# Shaping a nanobody against an archaeal YdhG-like domain-containing protein

Target, a YdhG-like domain-containing protein from Archaea: MSCKKVTTVDEYIKEAELLLRPLCERACDLLRSAAPGLREGIKWGAPNWSGNGNVCGLGAFSQHVDLFFFFGARLDDPRGLLEGTGKGMRHVKLFPGAEIDESGIRELTARAIALDAGSG

Starting nanobody, numbered sequentially rather than by an antibody scheme: EVQLVESGGGLVQPGGSLRLSCAASGFTFSDSFMSWVRQAPGKGLEWVATIYPFDDSTDYVDSVKGRFTISRDNAKKSLYLQMNSLRAEDTAVYYCAKDVFIVLSSDYRGQGTLVTVSS

Predicted starting complex, target first:
Amino acid sequence: MSCKKVTTVDEYIKEAELLLRPLCERACDLLRSAAPGLREGIKWGAPNWSGNGNVCGLGAFSQHVDLFFFFGARLDDPRGLLEGTGKGMRHVKLFPGAEIDESGIRELTARAIALDAGSG
Amino acid sequence: EVQLVESGGGLVQPGGSLRLSCAASGFTFSDSFMSWVRQAPGKGLEWVATIYPFDDSTDYVDSVKGRFTISRDNAKKSLYLQMNSLRAEDTAVYYCAKDVFIVLSSDYRGQGTLVTVSS
């Protein structure tokens, strides 16, 4: 028996912990506004934005939200927003009640979009 | 259906080590976010670590960085948590979870394995 599957980003946000929903909504609005030309959907059970390939997404955890960038290791990060280890993926970790560097995230997203377009 | 079965918990002294395992079935394991979450007595769920799909990138809550290592074996559909330098505050029921934000749904986590760190 498979449980309820989310199929849209809005469904995903409604399934998040109640205390995290405002943060998920804000993060989603930020990515939507920064990447209006990307396809939005659900991949691997989480919101995904893609162009030629995968660009970014978000994952809600029990106490925080990650904005992840599939090729984050290749992005310039002068503000030091990216965390994580591994071959390519990096993320920005967001906490309820904490300050969000929206302009920095928009810059990262723009760089990720440019990287995706050049890899085409 | 998604099935997750945790094992490897037990009683250990402070400073000791344990290795938790999680056997998974009912989904494409390599394509999933996989996490460990824990619940200390009388507390809510705390996210501990995640391993990402694609390239197995990892992330940890600050309190366990440098002590815990999440890993997985896609061929065996198994998730692991190597826990070193254990502290009393690591005492909890540890759950293996698929698709992290839906961790409270019974369909996305196992029944848990108890880790007790006590002198």

All structures and binding outcomes here were computed predictions, not laboratory measurements.

## The CDR1 and CDR2 loops

Histidine in place of binder Asp31, with threonine in place of Asp55, was predicted to render the binder less potent than the starting design. In CDR1, Asp31 had rested against target Trp44. In CDR2, Asp55 had hydrogen-bonded to the backbone of target Lys87, Gly88 and Met89, a job that suits a small carboxylate. The mutant could not be placed reliably, so neither replacement could be singled out, and the starting design remained the running best.

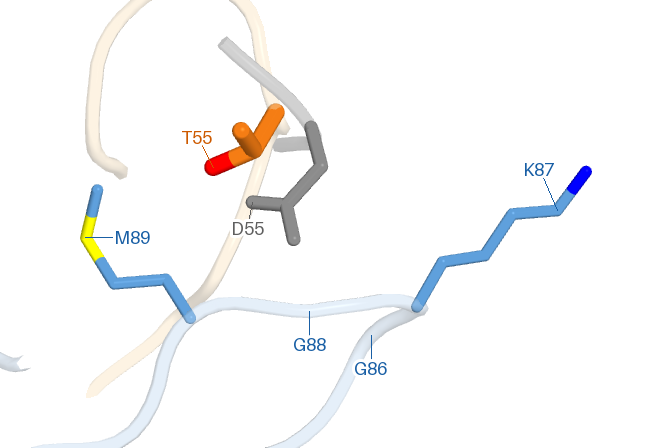
Threonine in place of Asp55 near target Gly86 to Met89, with the old side chain gray, the new one orange and target residues blue. Dashes in these pictures mark polar contacts in a single prediction; some don't hold up in repeat predictions, and the text doesn't count them.

With isoleucine in place of binder Phe54, predicted binding persisted about unchanged. The phenyl ring had lain against target Trp44, Phe70 and Met89, and isoleucine still reached Trp44 and Phe70. This hydrophobic patch apparently accepted a branched aliphatic side chain as readily as a ring. The mutant was set aside.

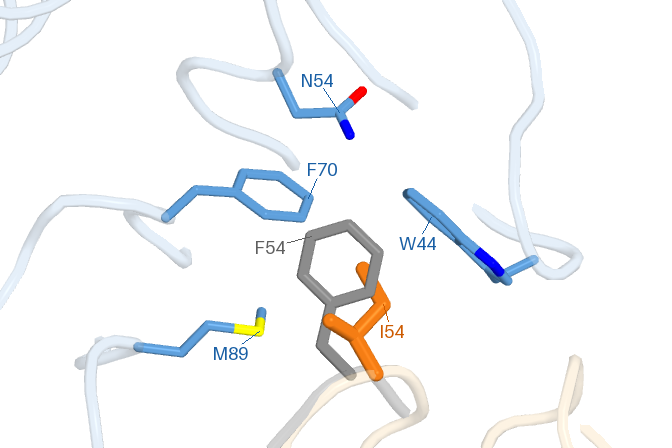
Isoleucine in place of Phe54, beside target Trp44, Phe70 and Met89.

Calculations indicated that glutamine in place of binder Thr50, together with isoleucine in place of Phe54, favored complex formation. Thr50 had only leaned on target Phe61. The longer glutamine kept that contact and extended its amide to hydrogen-bond with target His64 and Asp66, while Ile54 covered the same patch as the old ring. Binder Asp59 also no longer sat near the like charge of target Asp66. Because isoleucine alone had been neutral, glutamine was the likely source of the gain. Both replacements entered the running best.

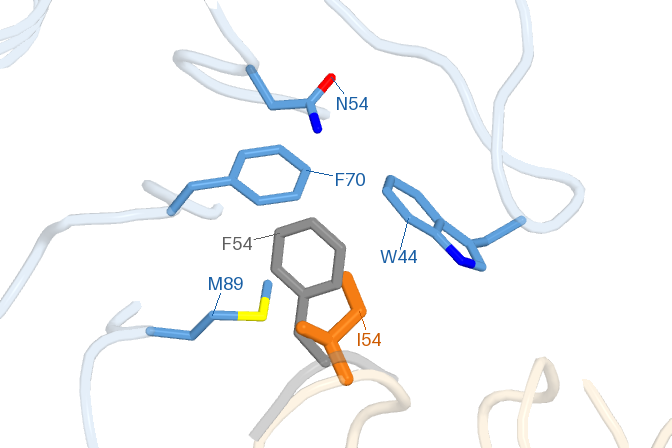
Isoleucine in place of Phe54 in the double mutant, with target Trp44, Phe70 and Met89.

If glycine stood in place of binder Asp56, the binder was expected to bind worse. Asp56 had only grazed target Thr85, and glycine made no lasting contact, so direct interactions explained little. Glycine may have loosened CDR2, which would fit binder Tyr52 losing touch with target Phe61. Asp56 stayed.

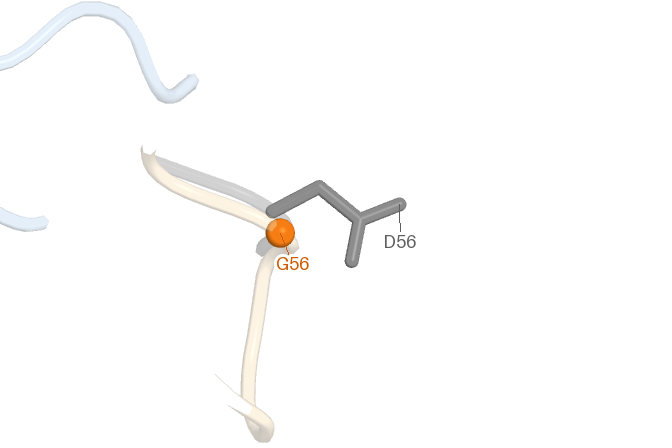
Glycine in place of Asp56, with no target residue near enough to draw.

Swapping in phenylalanine in place of binder Tyr52 and lysine in place of Ser57 gave a far weaker predicted binder. Tyr52 had nestled among target Phe61, Phe68, Met89 and His91 while hydrogen-bonding to Asp66, and Ser57 had bonded to the backbone of target Thr85. Each replacement removed a hydroxyl, a plausible cost, but no trustworthy model of the complex emerged to confirm it. Neither was kept.

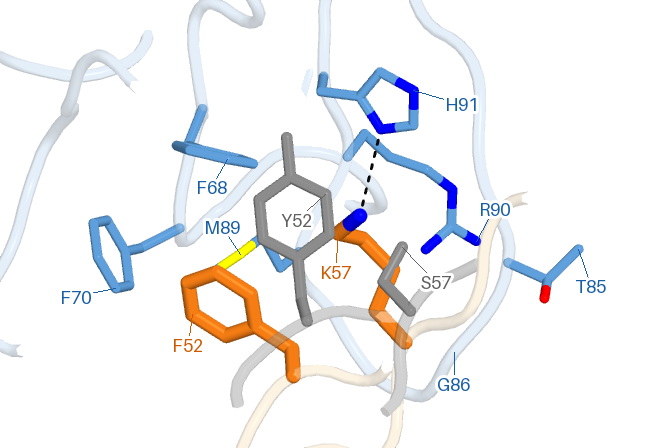
Phenylalanine in place of Tyr52 and lysine in place of Ser57, near target Phe68, Thr85, Met89 and His91.

Methionine in place of binder Ser35, with histidine in place of Asp59, rendered the modelled binder far less potent than the running best. Ser35 had merely brushed target Phe61, whereas Asp59 had formed a hydrogen bond with target His91 and a salt bridge with target Lys93. Histidine lacks the negative charge for that bridge, and methionine may have crowded its neighbors. The mutant's position on the target was uncertain, and it was dropped.

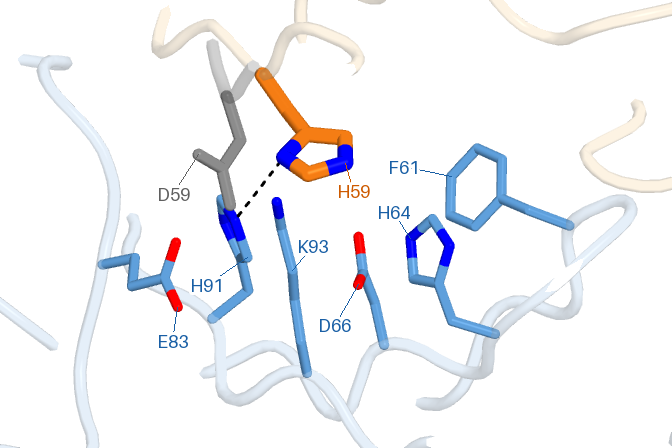
Histidine in place of Asp59, among target His64, Asp66, Glu83, His91 and Lys93.

## CDR3 and the surface around target Phe61

With asparagine in place of both binder Lys98 and Asp99, predicted binding improved on the running best. Position 98 gave up a faint contact with target Cys3, while position 99, previously unengaged, settled against target Phe61. Further along CDR3, Val100 reached target Gly45 and Phe101 reached target Cys3. Removing the adjacent charges may have let the loop sit differently, though the individual effects could not be separated. Both asparagines were carried forward.

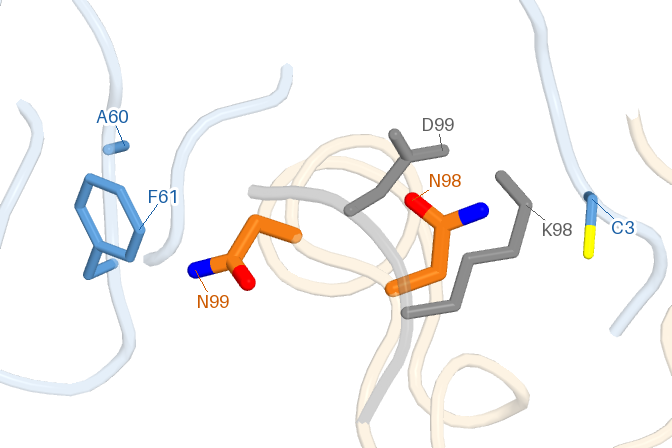
Asparagine in place of Lys98 and of Asp99, near target Cys3, Ala60 and Phe61.

Calculations indicated that threonine in place of binder Gln50, with phenylalanine in place of Tyr52, strongly disfavored complex formation. Much of the packing survived: Thr50 met target Phe61, and Phe52 met target Phe68, Met89 and His91. However, the hydrogen bonds from these positions to target His64 and Asp66 vanished, and binder Asp59 again lay close to Asp66. Covering a carboxylate without giving it polar partners is generally costly, which probably contributed. The running best stood.

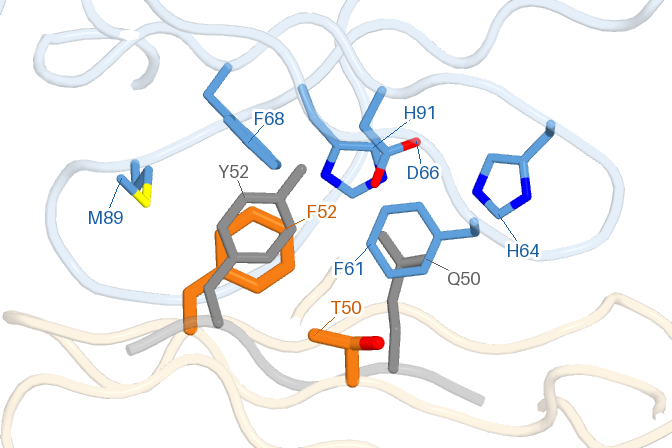
Threonine in place of Gln50 and phenylalanine in place of Tyr52, facing target Phe61, His64, Asp66 and Phe68.

If phenylalanine in place of binder Tyr52 was instead paired with serine in place of Asn99, the binder was expected to bind far worse. No dependable binding arrangement was found. Phenylalanine could not supply the tyrosine's hydrogen bond to target Asp66, and the shorter serine may have lost the contact with target Phe61. Every mutant carrying Phe52 had now fared badly, implicating the hydroxyl, although that replacement never appeared alone. Tyr52 and Asn99 were retained.

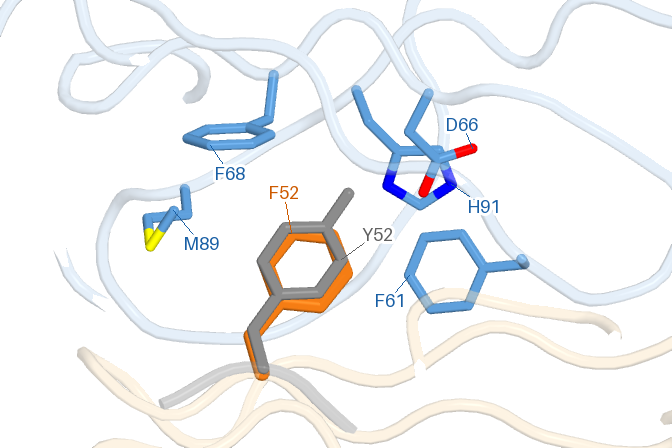
Phenylalanine in place of Tyr52, overlaid on the earlier pose beside target Phe61, Asp66, Phe68 and His91.

Swapping in leucine in place of binder Phe33 and proline in place of Phe101 left a much weaker binder in the predictions. Phe33 had spanned target Trp44, Ala46, Phe61 and Phe68, of which leucine reached only Phe61. Position 101 exchanged target Cys3 for Glu15. Lost aromatic coverage was a likely cause, but proline could also have constrained CDR3. Both rings stayed.

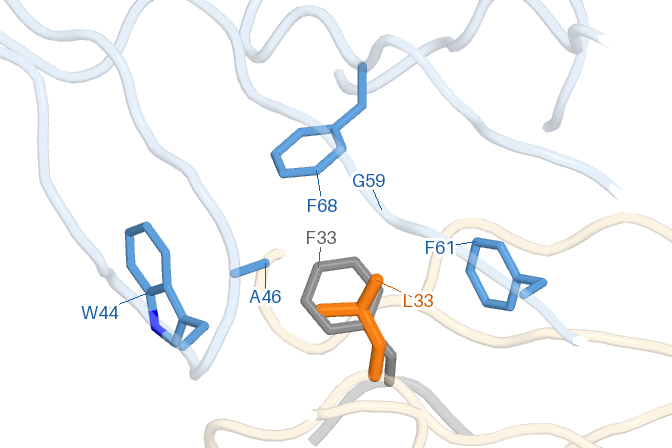
Leucine in place of Phe33, amid target Trp44, Ala46, Phe61 and Phe68.

Isoleucine in place of binder Leu104 was computed to leave the binder about as potent as the running best. Leucine had only skimmed target Glu15, and its isomer found no consistent partner, so little seemed to be at stake. Leu104 was retained.

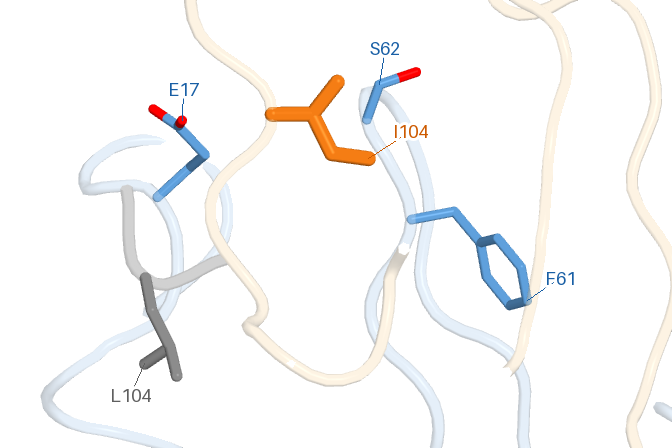
Isoleucine in place of Leu104 near target Glu17, Phe61 and Ser62, with the old binder overlaid on the new pose.

With glycine in place of binder Ile102, modelled binding improved. The bulky isoleucine had scarcely reached target Glu17, whereas glycine formed a backbone-to-backbone hydrogen bond with target Ala60. Having no side chain probably let the main chain approach closely enough to pair. Elsewhere, binder Phe101 gained contact with target Val6, binder Val2 bonded to the backbone of target Met1, and binder Lys65 formed a salt bridge with target Glu83, although some packing was lost. This mutant became the running best.

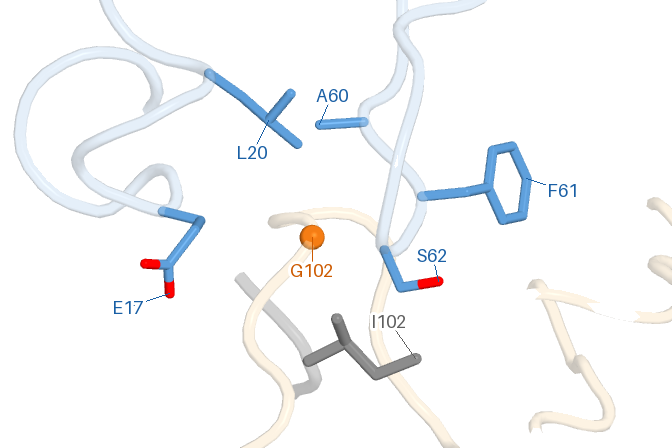
Glycine in place of Ile102 near target Glu17, Ala60 and Phe61, with the old binder overlaid on the new pose.

## The polar center and its surrounding loops

Calculations indicated that serine in place of binder Tyr52, with tyrosine in place of Asp59, heavily disfavored complex formation. Serine has a hydroxyl, but was probably too short to reach target Asp66 or cover target Phe68 and Met89 as Tyr52 had. Tyrosine at position 59 could not preserve the salt bridge to target Lys93. The complex was too uncertain to test either explanation, and the mutant was discarded.

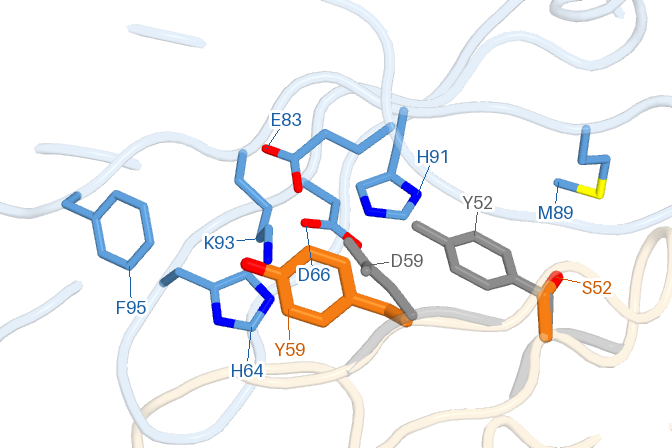
Serine in place of Tyr52 and tyrosine in place of Asp59, overlaid on the earlier pose near target Asp66, His91 and Lys93.

If leucine stood in place of binder Asp31 and phenylalanine in place of Ser57, the binder was predicted to bind worse. Leucine kept the contact with target Trp44. Phe57 spread over target Gly84, Thr85, Met89, Arg90 and His91, but forfeited serine's hydrogen bonds to the backbone of Thr85 and Met89. Binder Thr58 also lost a hydrogen bond to target Thr85. Broader packing apparently did not make up for these polar interactions, though leucine may have shared the blame. Neither replacement was adopted.

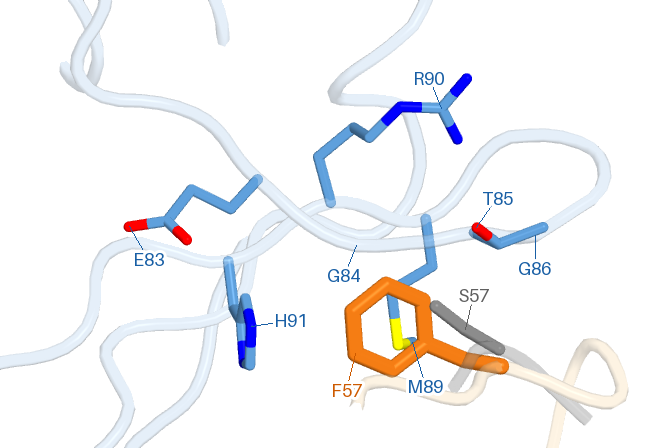
Phenylalanine in place of Ser57, alongside target Gly84, Thr85, Met89, Arg90 and His91.

Swapping back threonine in place of binder Gln50 and phenylalanine in place of Ile54 produced a weaker predicted binder. Position 54 touched the same hydrophobic patch either way. Threonine, however, lost the hydrogen bonds to target His64 and Asp66, and the like-charge approach between binder Asp59 and target Asp66 returned. This again pointed to Gln50, and the running best was unchanged.

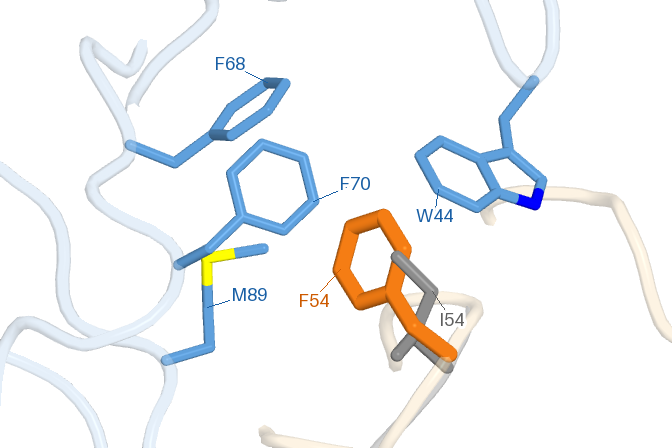
Phenylalanine in place of Ile54, next to target Trp44, Phe68, Phe70 and Met89.

Threonine in place of binder Phe33, with asparagine in place of Asp55, was predicted to render the binder far less potent. No credible placement emerged. Threonine was presumably too small to bridge target Trp44, Phe61 and Phe68, while neutral asparagine may have held the backbone of target Gly88 and Met89 less firmly than aspartate had. The pair was rejected.

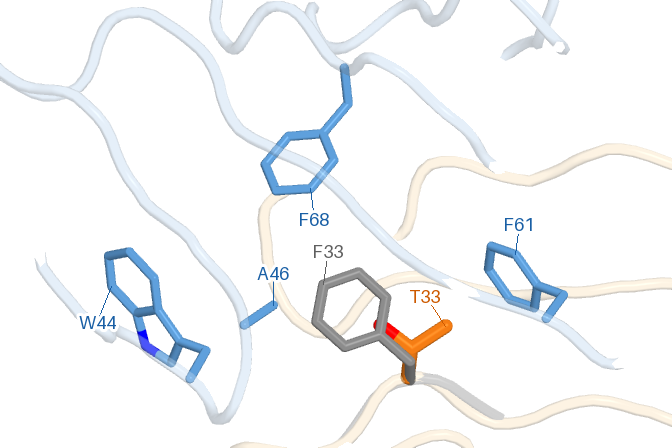
Threonine in place of Phe33, with target Trp44, Ala46, Phe61 and Phe68.

With glutamate in place of binder Phe33 and glutamine in place of Thr58, computed binding deteriorated sharply. Glutamate would have brought a charge into the target's aromatic cluster, and glutamine may have disturbed the side-chain and backbone hydrogen bonds between Thr58 and target Thr85. Without a reliable structure, both remained inferences. Phe33 and Thr58 stayed.

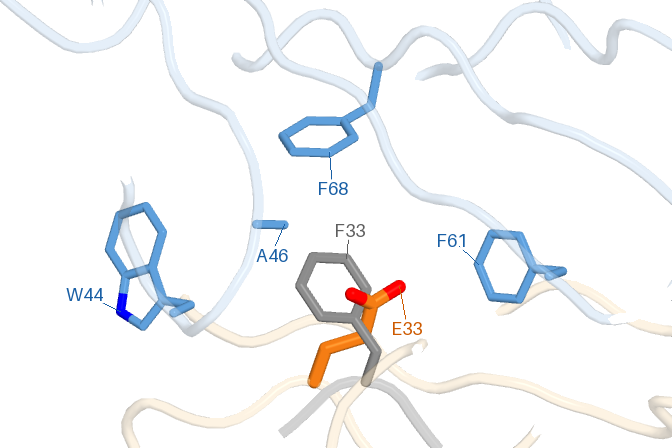
Glutamate in place of Phe33, with target Trp44, Ala46, Phe61 and Phe68.

Calculations indicated that arginine in place of binder Gly102, with isoleucine in place of Tyr108, disfavored complex formation. Arginine lost the backbone bond to target Ala60 and, despite its complementary charge, only grazed target Glu15 and Glu17. Isoleucine gave up the tyrosine's contact with target Cys3. The result fitted a preference for glycine at position 102, although either loss could have mattered. Neither replacement was kept.

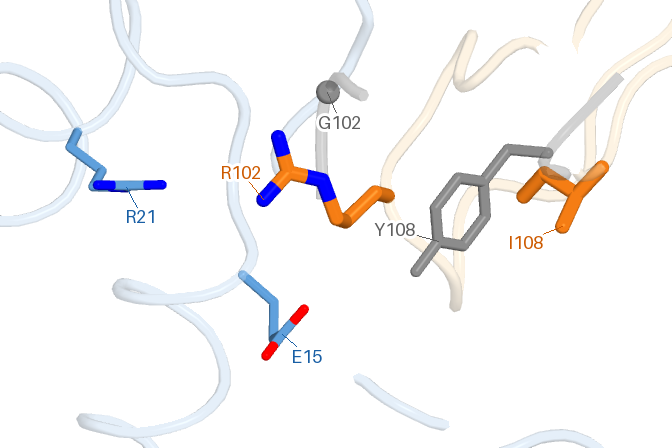
Arginine in place of Gly102 and isoleucine in place of Tyr108, shown with target Glu15 and Arg21 and the old binder overlaid on the new pose.

## The whole interface

The best design overall was: EVQLVESGGGLVQPGGSLRLSCAASGFTFSDSFMSWVRQAPGKGLEWVAQIYPIDDSTDYVDSVKGRFTISRDNAKKSLYLQMNSLRAEDTAVYYCANNVFGVLSSDYRGQGTLVTVSS

It carried Gln50, Ile54, Asn98, Asn99 and Gly102. Its predicted binding was far better than that of the starting nanobody, and its interface was modelled with confidence.

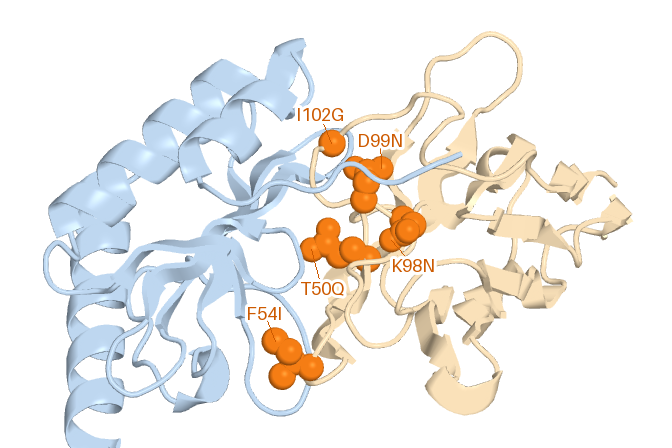
The final complex, with the target pale blue, the binder pale orange and side chains that differ from the start as orange spheres.

The predictions favored a binder that gave target Asp66 hydrogen-bonding partners, through Gln50 and Tyr52, while covering the neighboring aromatic surface with Phe33. Binder position 54 accepted either isoleucine or phenylalanine. The favored designs also kept small polar residues, Asp55, Ser57 and Thr58, against the target loop from Thr85 to Met89, and an acidic Asp59 beside target His91 and Lys93. In CDR3, the predictions preferred the neutral Asn98 and Asn99 pair, and a glycine at position 102 that could bond with the backbone of target Ala60.

They disfavored glycine at binder position 56, along with mutants that shrank or charged position 33, removed the ring or hydroxyl of Tyr52, shortened Gln50, neutralized Asp55 or Asp59, or put bulk at positions 57 or 102. Most of these warnings came from paired replacements, so they applied more firmly to the pairs than to any single residue.